Designing a minibinder for a DUF5666 domain-containing protein

How does a helix hold on to a surface that mixes greasy and charged groups? This site, on a DUF5666 domain-containing protein from Nitrospirota, sets methionine and valine side chains among arginines on a patch of strands, with serine and threonine in the adjoining loops. A binder has to cover the nonpolar parts without leaving polar groups stripped of water and short of partners. All structures and outcomes here are model predictions, and none is an experimental measurement.

Target sequence: MMRRLFGILFFLVLFSPVSWAHEGSAHIMGTVTEIAADHVVVQTTDAKTVTIKTTAKTSYRTTKEASSRDALKVGHRVVAEVTKDATGMTASELRFSSVPPKPGAH

Starting binder, 70 residues: SMEREFERVLRESNGDLRELKEAAIRLFRENPGQDAVILDIIRRVLRRNGFSERIIEEFAHLSFLLVDEQ

A model of the two together, with the target as the first chain:
């Protein structure tokens, strides 16, 4: 009985178009298209639409200083720091322009 | 030159991120339409001075947010 236990440890390096890891943090860059009580909708710079949950722990900042949710408007450019889990993406921070968005523009 | 200006701020501030971001804001504002050139300068200067890619990426985020503030 001369069977060798043949264990092939196959490391499959998956070529994934998504570079950020499960439960890791990432940044979403885009323009706010909708603001709701518990989320914001952002059209990303590559023209995708993403929904980002917001909570009482979400912080809000402009390019220069701390701000509030009330200052965020539809049409603002935003950079969201998000964490992804099984329920979706949640913002830990939303950074946006220190000027109001122009009417009729993104 | 924009590279010499950014290097001067890095030296004089001892690498303070707040002052470097303020210098970047001035460069973007004073040189409209040159964001890619300015970001290339900032990336090169910060990399050779040991700044992490995470910190360098913050300057790209800043450029994106400042487009509407021109």

The binder meets the target mainly through its fourth helix, where Phe64 and Leu65 lie against the strands. Every variant is made from, and compared with, the working design, meaning the best one so far. All edits are to the binder.

Q: Is binding gained or reduced with histidine 61 to threonine, leucine 66 to isoleucine and aspartate 68 to valine?

A: Gained, the model predicts, and these edits are carried forward. Of the target's His27, Met29 and Val79, all touched by His61, the smaller Thr61 keeps only Val79. Ile66 rests on target Thr63 as leucine did. Position 68 gives up a salt bridge to target Arg77, but Asp35 on the binder's third helix forms one, and both it and Ala36 settle against target Thr45. These new contacts may offset the losses, though no single edit can be credited.

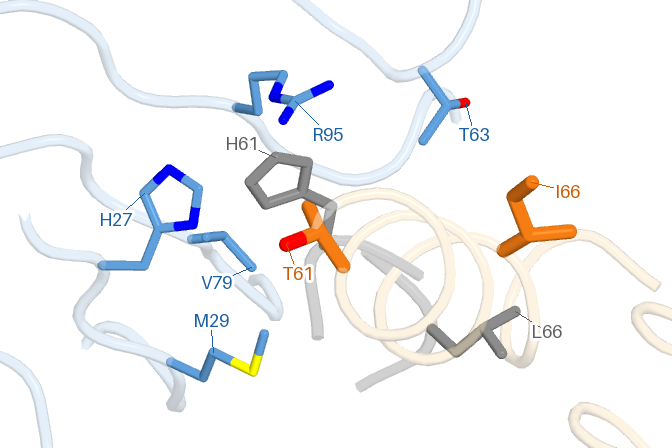
Histidine 61 to threonine and leucine 66 to isoleucine near target His27, Met29, Thr63 and Val79, with old side chains gray, new ones orange and target residues blue. Throughout, dashed lines are the polar contacts of just the one model drawn; the discussion ignores those that don't recur across predictions.

Q: Rank glutamate 58 to valine against the working design: which binds more strongly?

A: The working design, by a wide predicted margin. Glu58, on the fourth helix, forms a salt bridge with target Arg95. Valine is short and uncharged and finds no lasting contact, and the binder shifts, suggesting that the charge pair helps hold it in place.

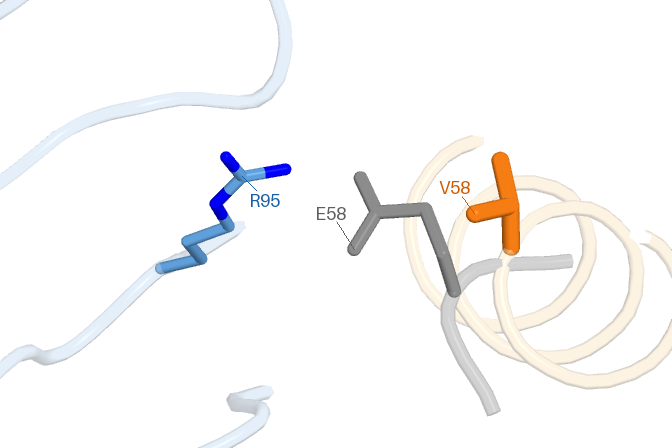
Glutamate 58 to valine, with target Arg95.

Q: Would phenylalanine 51 to tryptophan, valine 67 to tyrosine and valine 68 to aspartate disrupt binding?

A: Yes, predicted binding is badly disrupted. Position 51, in a loop, has no stable target contact before or after. Tyr67 still leans on target Arg77, while Asp68 only grazes it. The binder moves, and although its Glu69 gains a hydrogen bond to target Ser97, the contacts of its Asp35 and Ala36 disappear. The bulkier rings may be responsible, but the edits are not separated here.

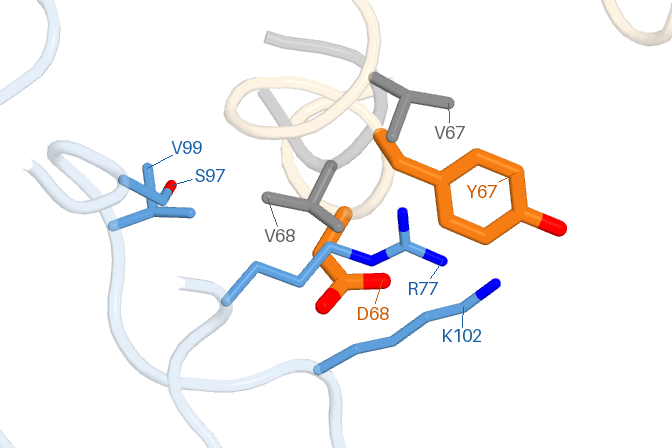
Valine 67 to tyrosine and valine 68 to aspartate, with target Arg77, Ser97, Val99 and Lys102.

Q: What is the verdict on aspartate 35 to histidine, arginine 43 to lysine and glutamate 58 to arginine: tighter, looser or the same?

A: Much looser, as computed, and the model cannot place the binder with confidence. Arg43, on the third helix, only brushed target Met29. The other edits remove the acids paired with target Arg77 and Arg95, and one substitutes a positive charge, so poorer electrostatics is a plausible cause.

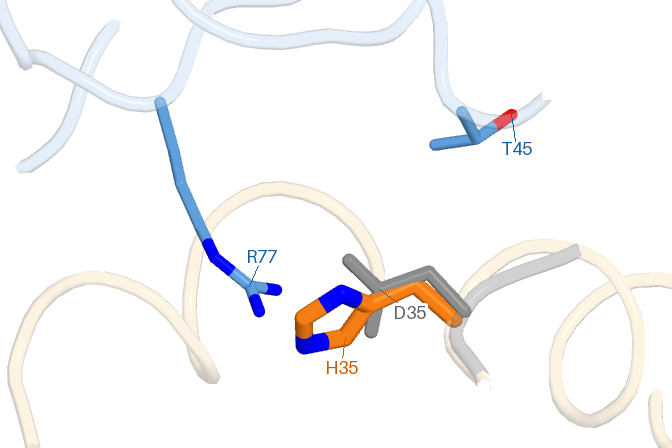
Aspartate 35 to histidine, laid onto the working design's pose, with target Thr45 and Arg77.

Q: I need a binder at least as good as the working design. Does the variant with glutamate 57 to glutamine, valine 67 to isoleucine and glutamate 69 to histidine clear that bar?

A: No, it is predicted to fall far short, with no reliable pose. Glu57 had only glancing contact with target His27 and Met29, and Val67 sat against target Arg77. Glu69 had more to lose: hydrogen bonds to target Thr63 and Ser98, including the serine's backbone. Histidine may be unable to reproduce them, though the other edits could also contribute.

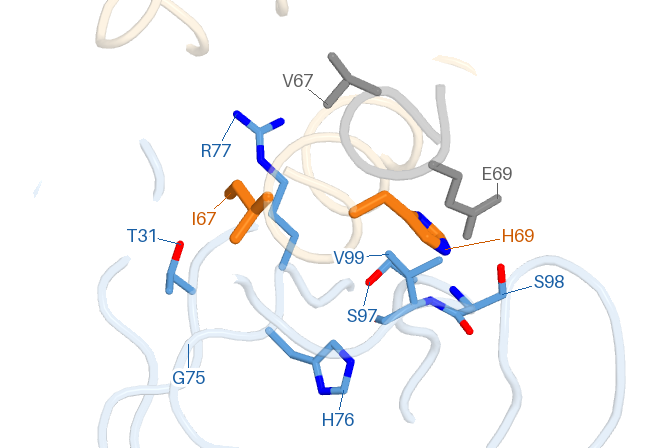
Glutamate 69 to histidine and valine 67 to isoleucine, laid onto the working design's pose, with target Arg77, Ser97, Ser98 and Val99.

Q: Is binding gained or reduced with glutamate 69 to alanine?

A: Greatly reduced, in the prediction. Glu69 bonds to the target's Thr63 and Ser98 and lies along its Ser97 and Val99, whereas alanine just skims Val99. This lone edit suggests that the glutamate fastens the end of the helix to the target's loops.

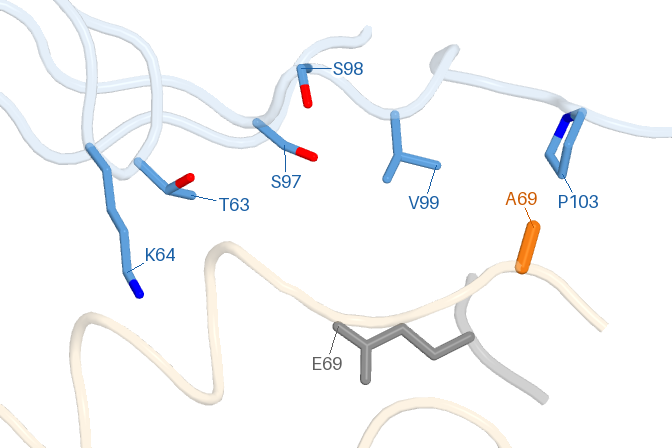
Glutamate 69 to alanine, with target Thr63, Ser97, Ser98 and Val99.

Q: Which binds more strongly, the working design or valine 68 to lysine?

A: Neither; they look equivalent in the model, so valine stays. Val68 makes only faint contact with target Arg77, Ser97 and Val99, and lysine makes none that lasts. Its flexible chain can presumably keep its charge in water, away from the arginine.

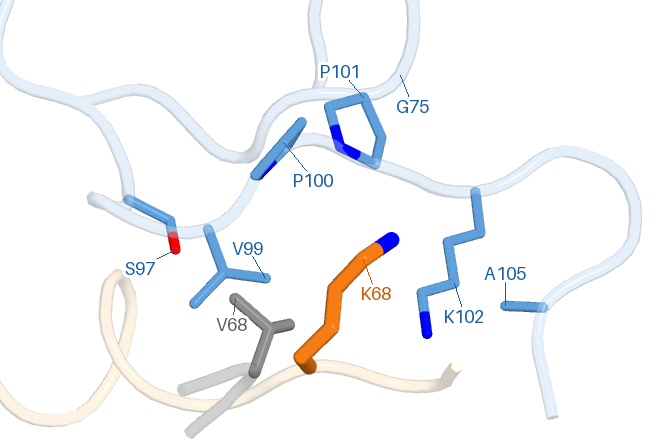
Valine 68 to lysine, with target Ser97, Val99 and Lys102.

Q: Would alanine 36 to proline, glutamate 57 to arginine and leucine 65 to isoleucine disrupt binding?

A: Yes, severely, according to the model, which finds no convincing placement. Ala36 touched target Thr45, and Glu57 was peripheral. Leu65 was central, nestled among target Thr63, Arg77, Val78, Val79, Arg95 and Phe96. Isoleucine branches closer to the backbone and may fit there poorly, but proline could also distort the third helix, and arginine adds positive charge near a basic site.

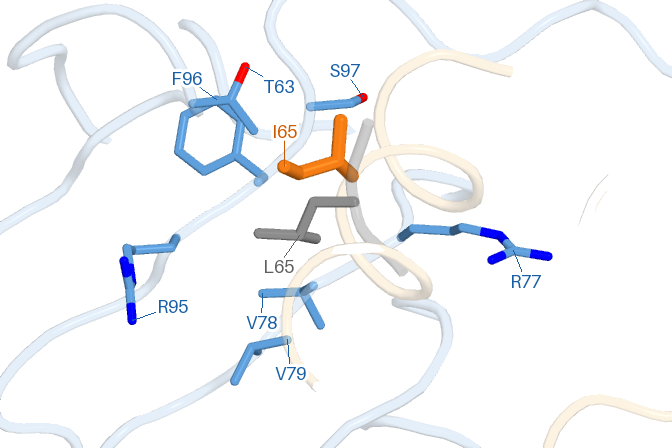
Leucine 65 to isoleucine, laid onto the working design's pose, with target Thr63, Arg77, Val78, Val79, Arg95 and Phe96.

Q: Tighter, looser or the same with glutamate 69 to aspartate?

A: Looser, by prediction. Aspartate keeps the charge but is one carbon shorter. It loses the hydrogen bonds to target Thr63 and Ser98 and, like alanine, only grazes target Val99. Reach evidently matters here, and charge alone is not enough.

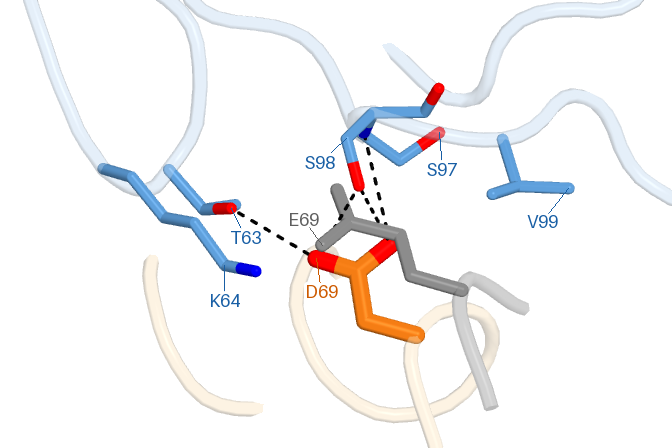
Glutamate 69 to aspartate, with target Thr63, Ser97, Ser98 and Val99.

Q: Does glutamate 58 to glutamine at least match the working design?

A: No, its computed binding falls well short, and its position on the target becomes uncertain. Glutamine has nearly the same size and can hydrogen bond, but cannot form the salt bridge with target Arg95. Together with the valine result, this points to the negative charge as what matters.

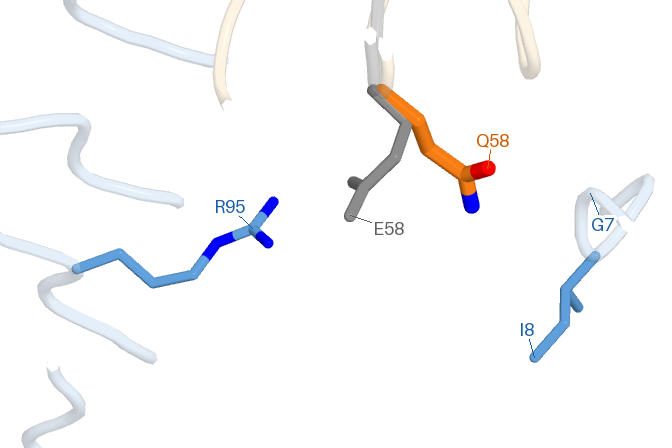
Glutamate 58 to glutamine, laid onto the working design's pose, with target Arg95.

Q: Is binding gained or reduced with aspartate 35 to glutamate, leucine 62 to isoleucine and phenylalanine 64 to leucine?

A: Sharply reduced, the model says, and no dependable pose emerges. Asp35 paired with target Arg77, and Leu62 scarcely reached target Arg95. Phe64 spread over target Met29, Gly30, Thr45, Arg77 and Val79, with a backbone hydrogen bond to Arg77. Leucine may cover that surface less well than a flat ring, but its share of the loss is unknown.

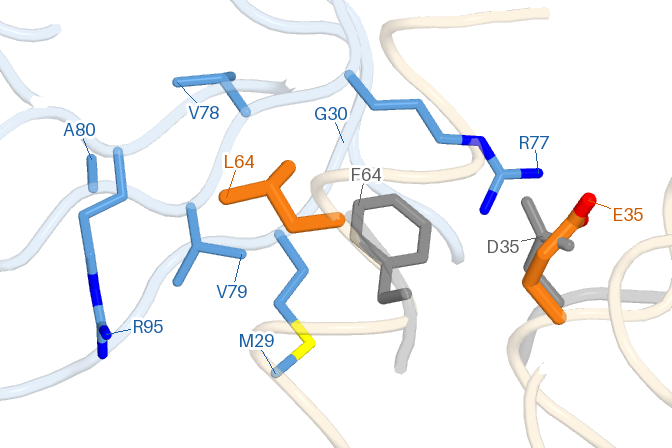
Phenylalanine 64 to leucine and aspartate 35 to glutamate, laid onto the working design's pose, with target Met29, Gly30, Arg77 and Val79.

Q: Rank valine 67 to leucine against the working design: which comes out ahead?

A: The working design is predicted to bind far more strongly. Leucine still touches target Arg77, but the binder shifts. Its Val68 gains contact with target Val99, while its Ala36 leaves target Thr45 and its Glu69 loses the bond to the backbone of target Ser98. Room may be tight here: the tyrosine and isoleucine variants also fared badly, though both carried other edits.

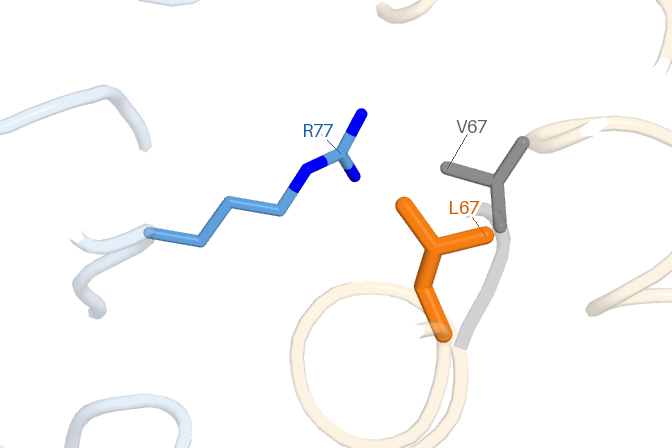
Valine 67 to leucine, with target Arg77.

Q: Would arginine 54 to isoleucine disrupt binding?

A: No, modelled binding looks undisturbed, and the working design is kept. Neither side chain at this fourth-helix position holds a contact with the target, which probably explains why so large a chemical change matters so little.

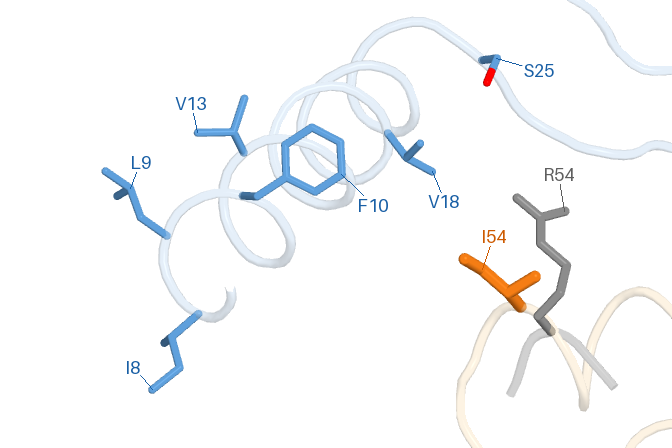
Arginine 54 to isoleucine, with target Ile8, Leu9, Phe10 and Val13.

Q: What is the verdict on threonine 61 to phenylalanine: tighter, looser or the same?

A: Tighter, as predicted, and the edit is carried forward. Threonine reached only target Val79, while phenylalanine also covers target His27 and Met29, as the original histidine did. A large nonpolar ring probably suits this largely greasy patch. Elsewhere, binder Leu62 meets target Thr63 and binder Glu69 bonds to target Ser97, although binder Ala36 and Phe64 lose touch with target Thr45 and Val79, respectively.

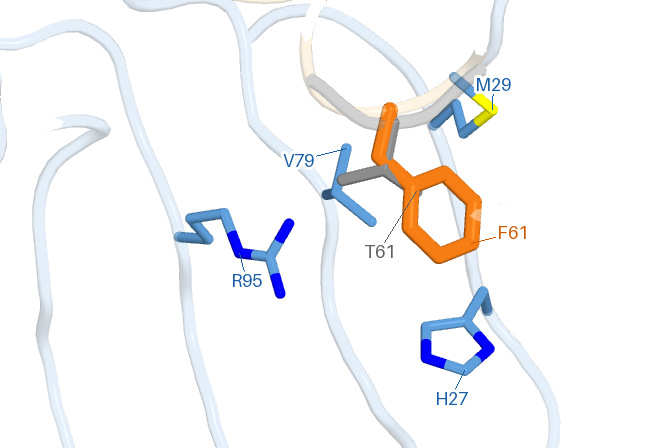
Threonine 61 to phenylalanine, with target His27, Met29, Val79 and Arg95.

Q: Is the variant with glutamate 58 to aspartate, phenylalanine 64 to leucine and glutamate 69 to aspartate at least as good as the working design?

A: No, it is expected to bind far more weakly, and the model cannot settle on a pose. Each edit shrinks a contact residue: the partner of target Arg95, the ring over target Met29 and Gly30, and the acid bonded to target Thr63, Ser97 and Ser98. Aspartate at 69 was already unfavorable alone; the other two edits cannot be judged individually.

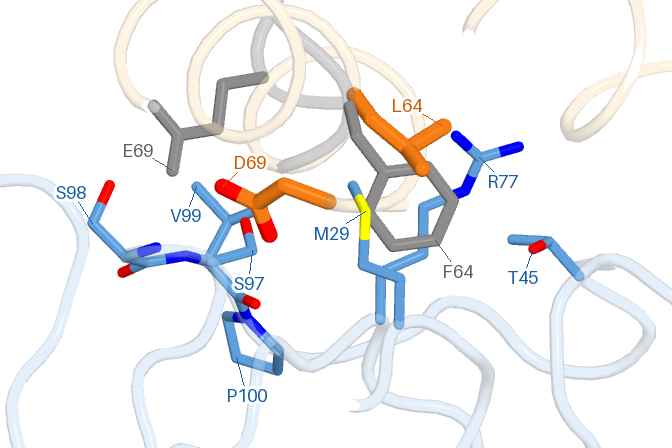
Glutamate 69 to aspartate and phenylalanine 64 to leucine, laid onto the working design's pose, with target Met29, Thr45, Arg77, Ser97 and Ser98.

Q: Is binding gained or reduced with valine 68 to aspartate?

A: Gained, in the model, and the edit is kept. Valine only brushed target Arg77, whereas aspartate, the starting residue, restores a salt bridge to it. Binder Asp35 keeps its own, so two acids now engage that arginine, a likely source of the gain. The same edit appeared in a poor variant alongside Trp51 and Tyr67, a reminder that a combination can hide a useful change.

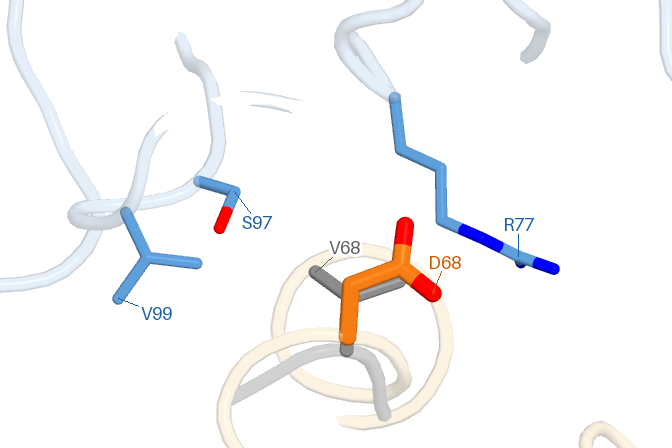
Valine 68 to aspartate, with target Arg77, Ser97 and Val99.

This variant is the best overall, with a confidently modelled interface and predicted binding far better than the starting binder's. Its only net edits are histidine 61 to phenylalanine and leucine 66 to isoleucine, the latter never tested alone.

Final binder: SMEREFERVLRESNGDLRELKEAAIRLFRENPGQDAVILDIIRRVLRRNGFSERIIEEFAFLSFLIVDEQ

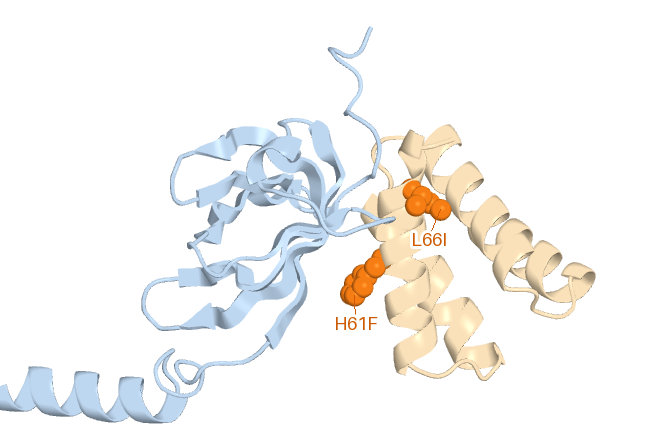
The whole final complex, with the target pale blue, the binder pale orange and side chains that differ from the start as orange spheres.

For this target, the predictions favor a nonpolar helix face flanked by acids. Binder Phe61, Phe64 and Leu65 cover the strands around target Met29 and Val79. The evidence for a ring at 61 is direct, while 64 and 65 were changed only in combinations. Target Arg95 calls for a negative charge at binder position 58, and target Arg77 is best served by aspartates at 35 and 68. Position 69 needs glutamate's reach to bond with target Thr63, Ser97 and Ser98, and position 67 does best as a compact valine. Position 54 appears tolerant. The predictions argue against neutralizing Glu58, shortening Glu69 or enlarging Val67, even by edits that look conservative.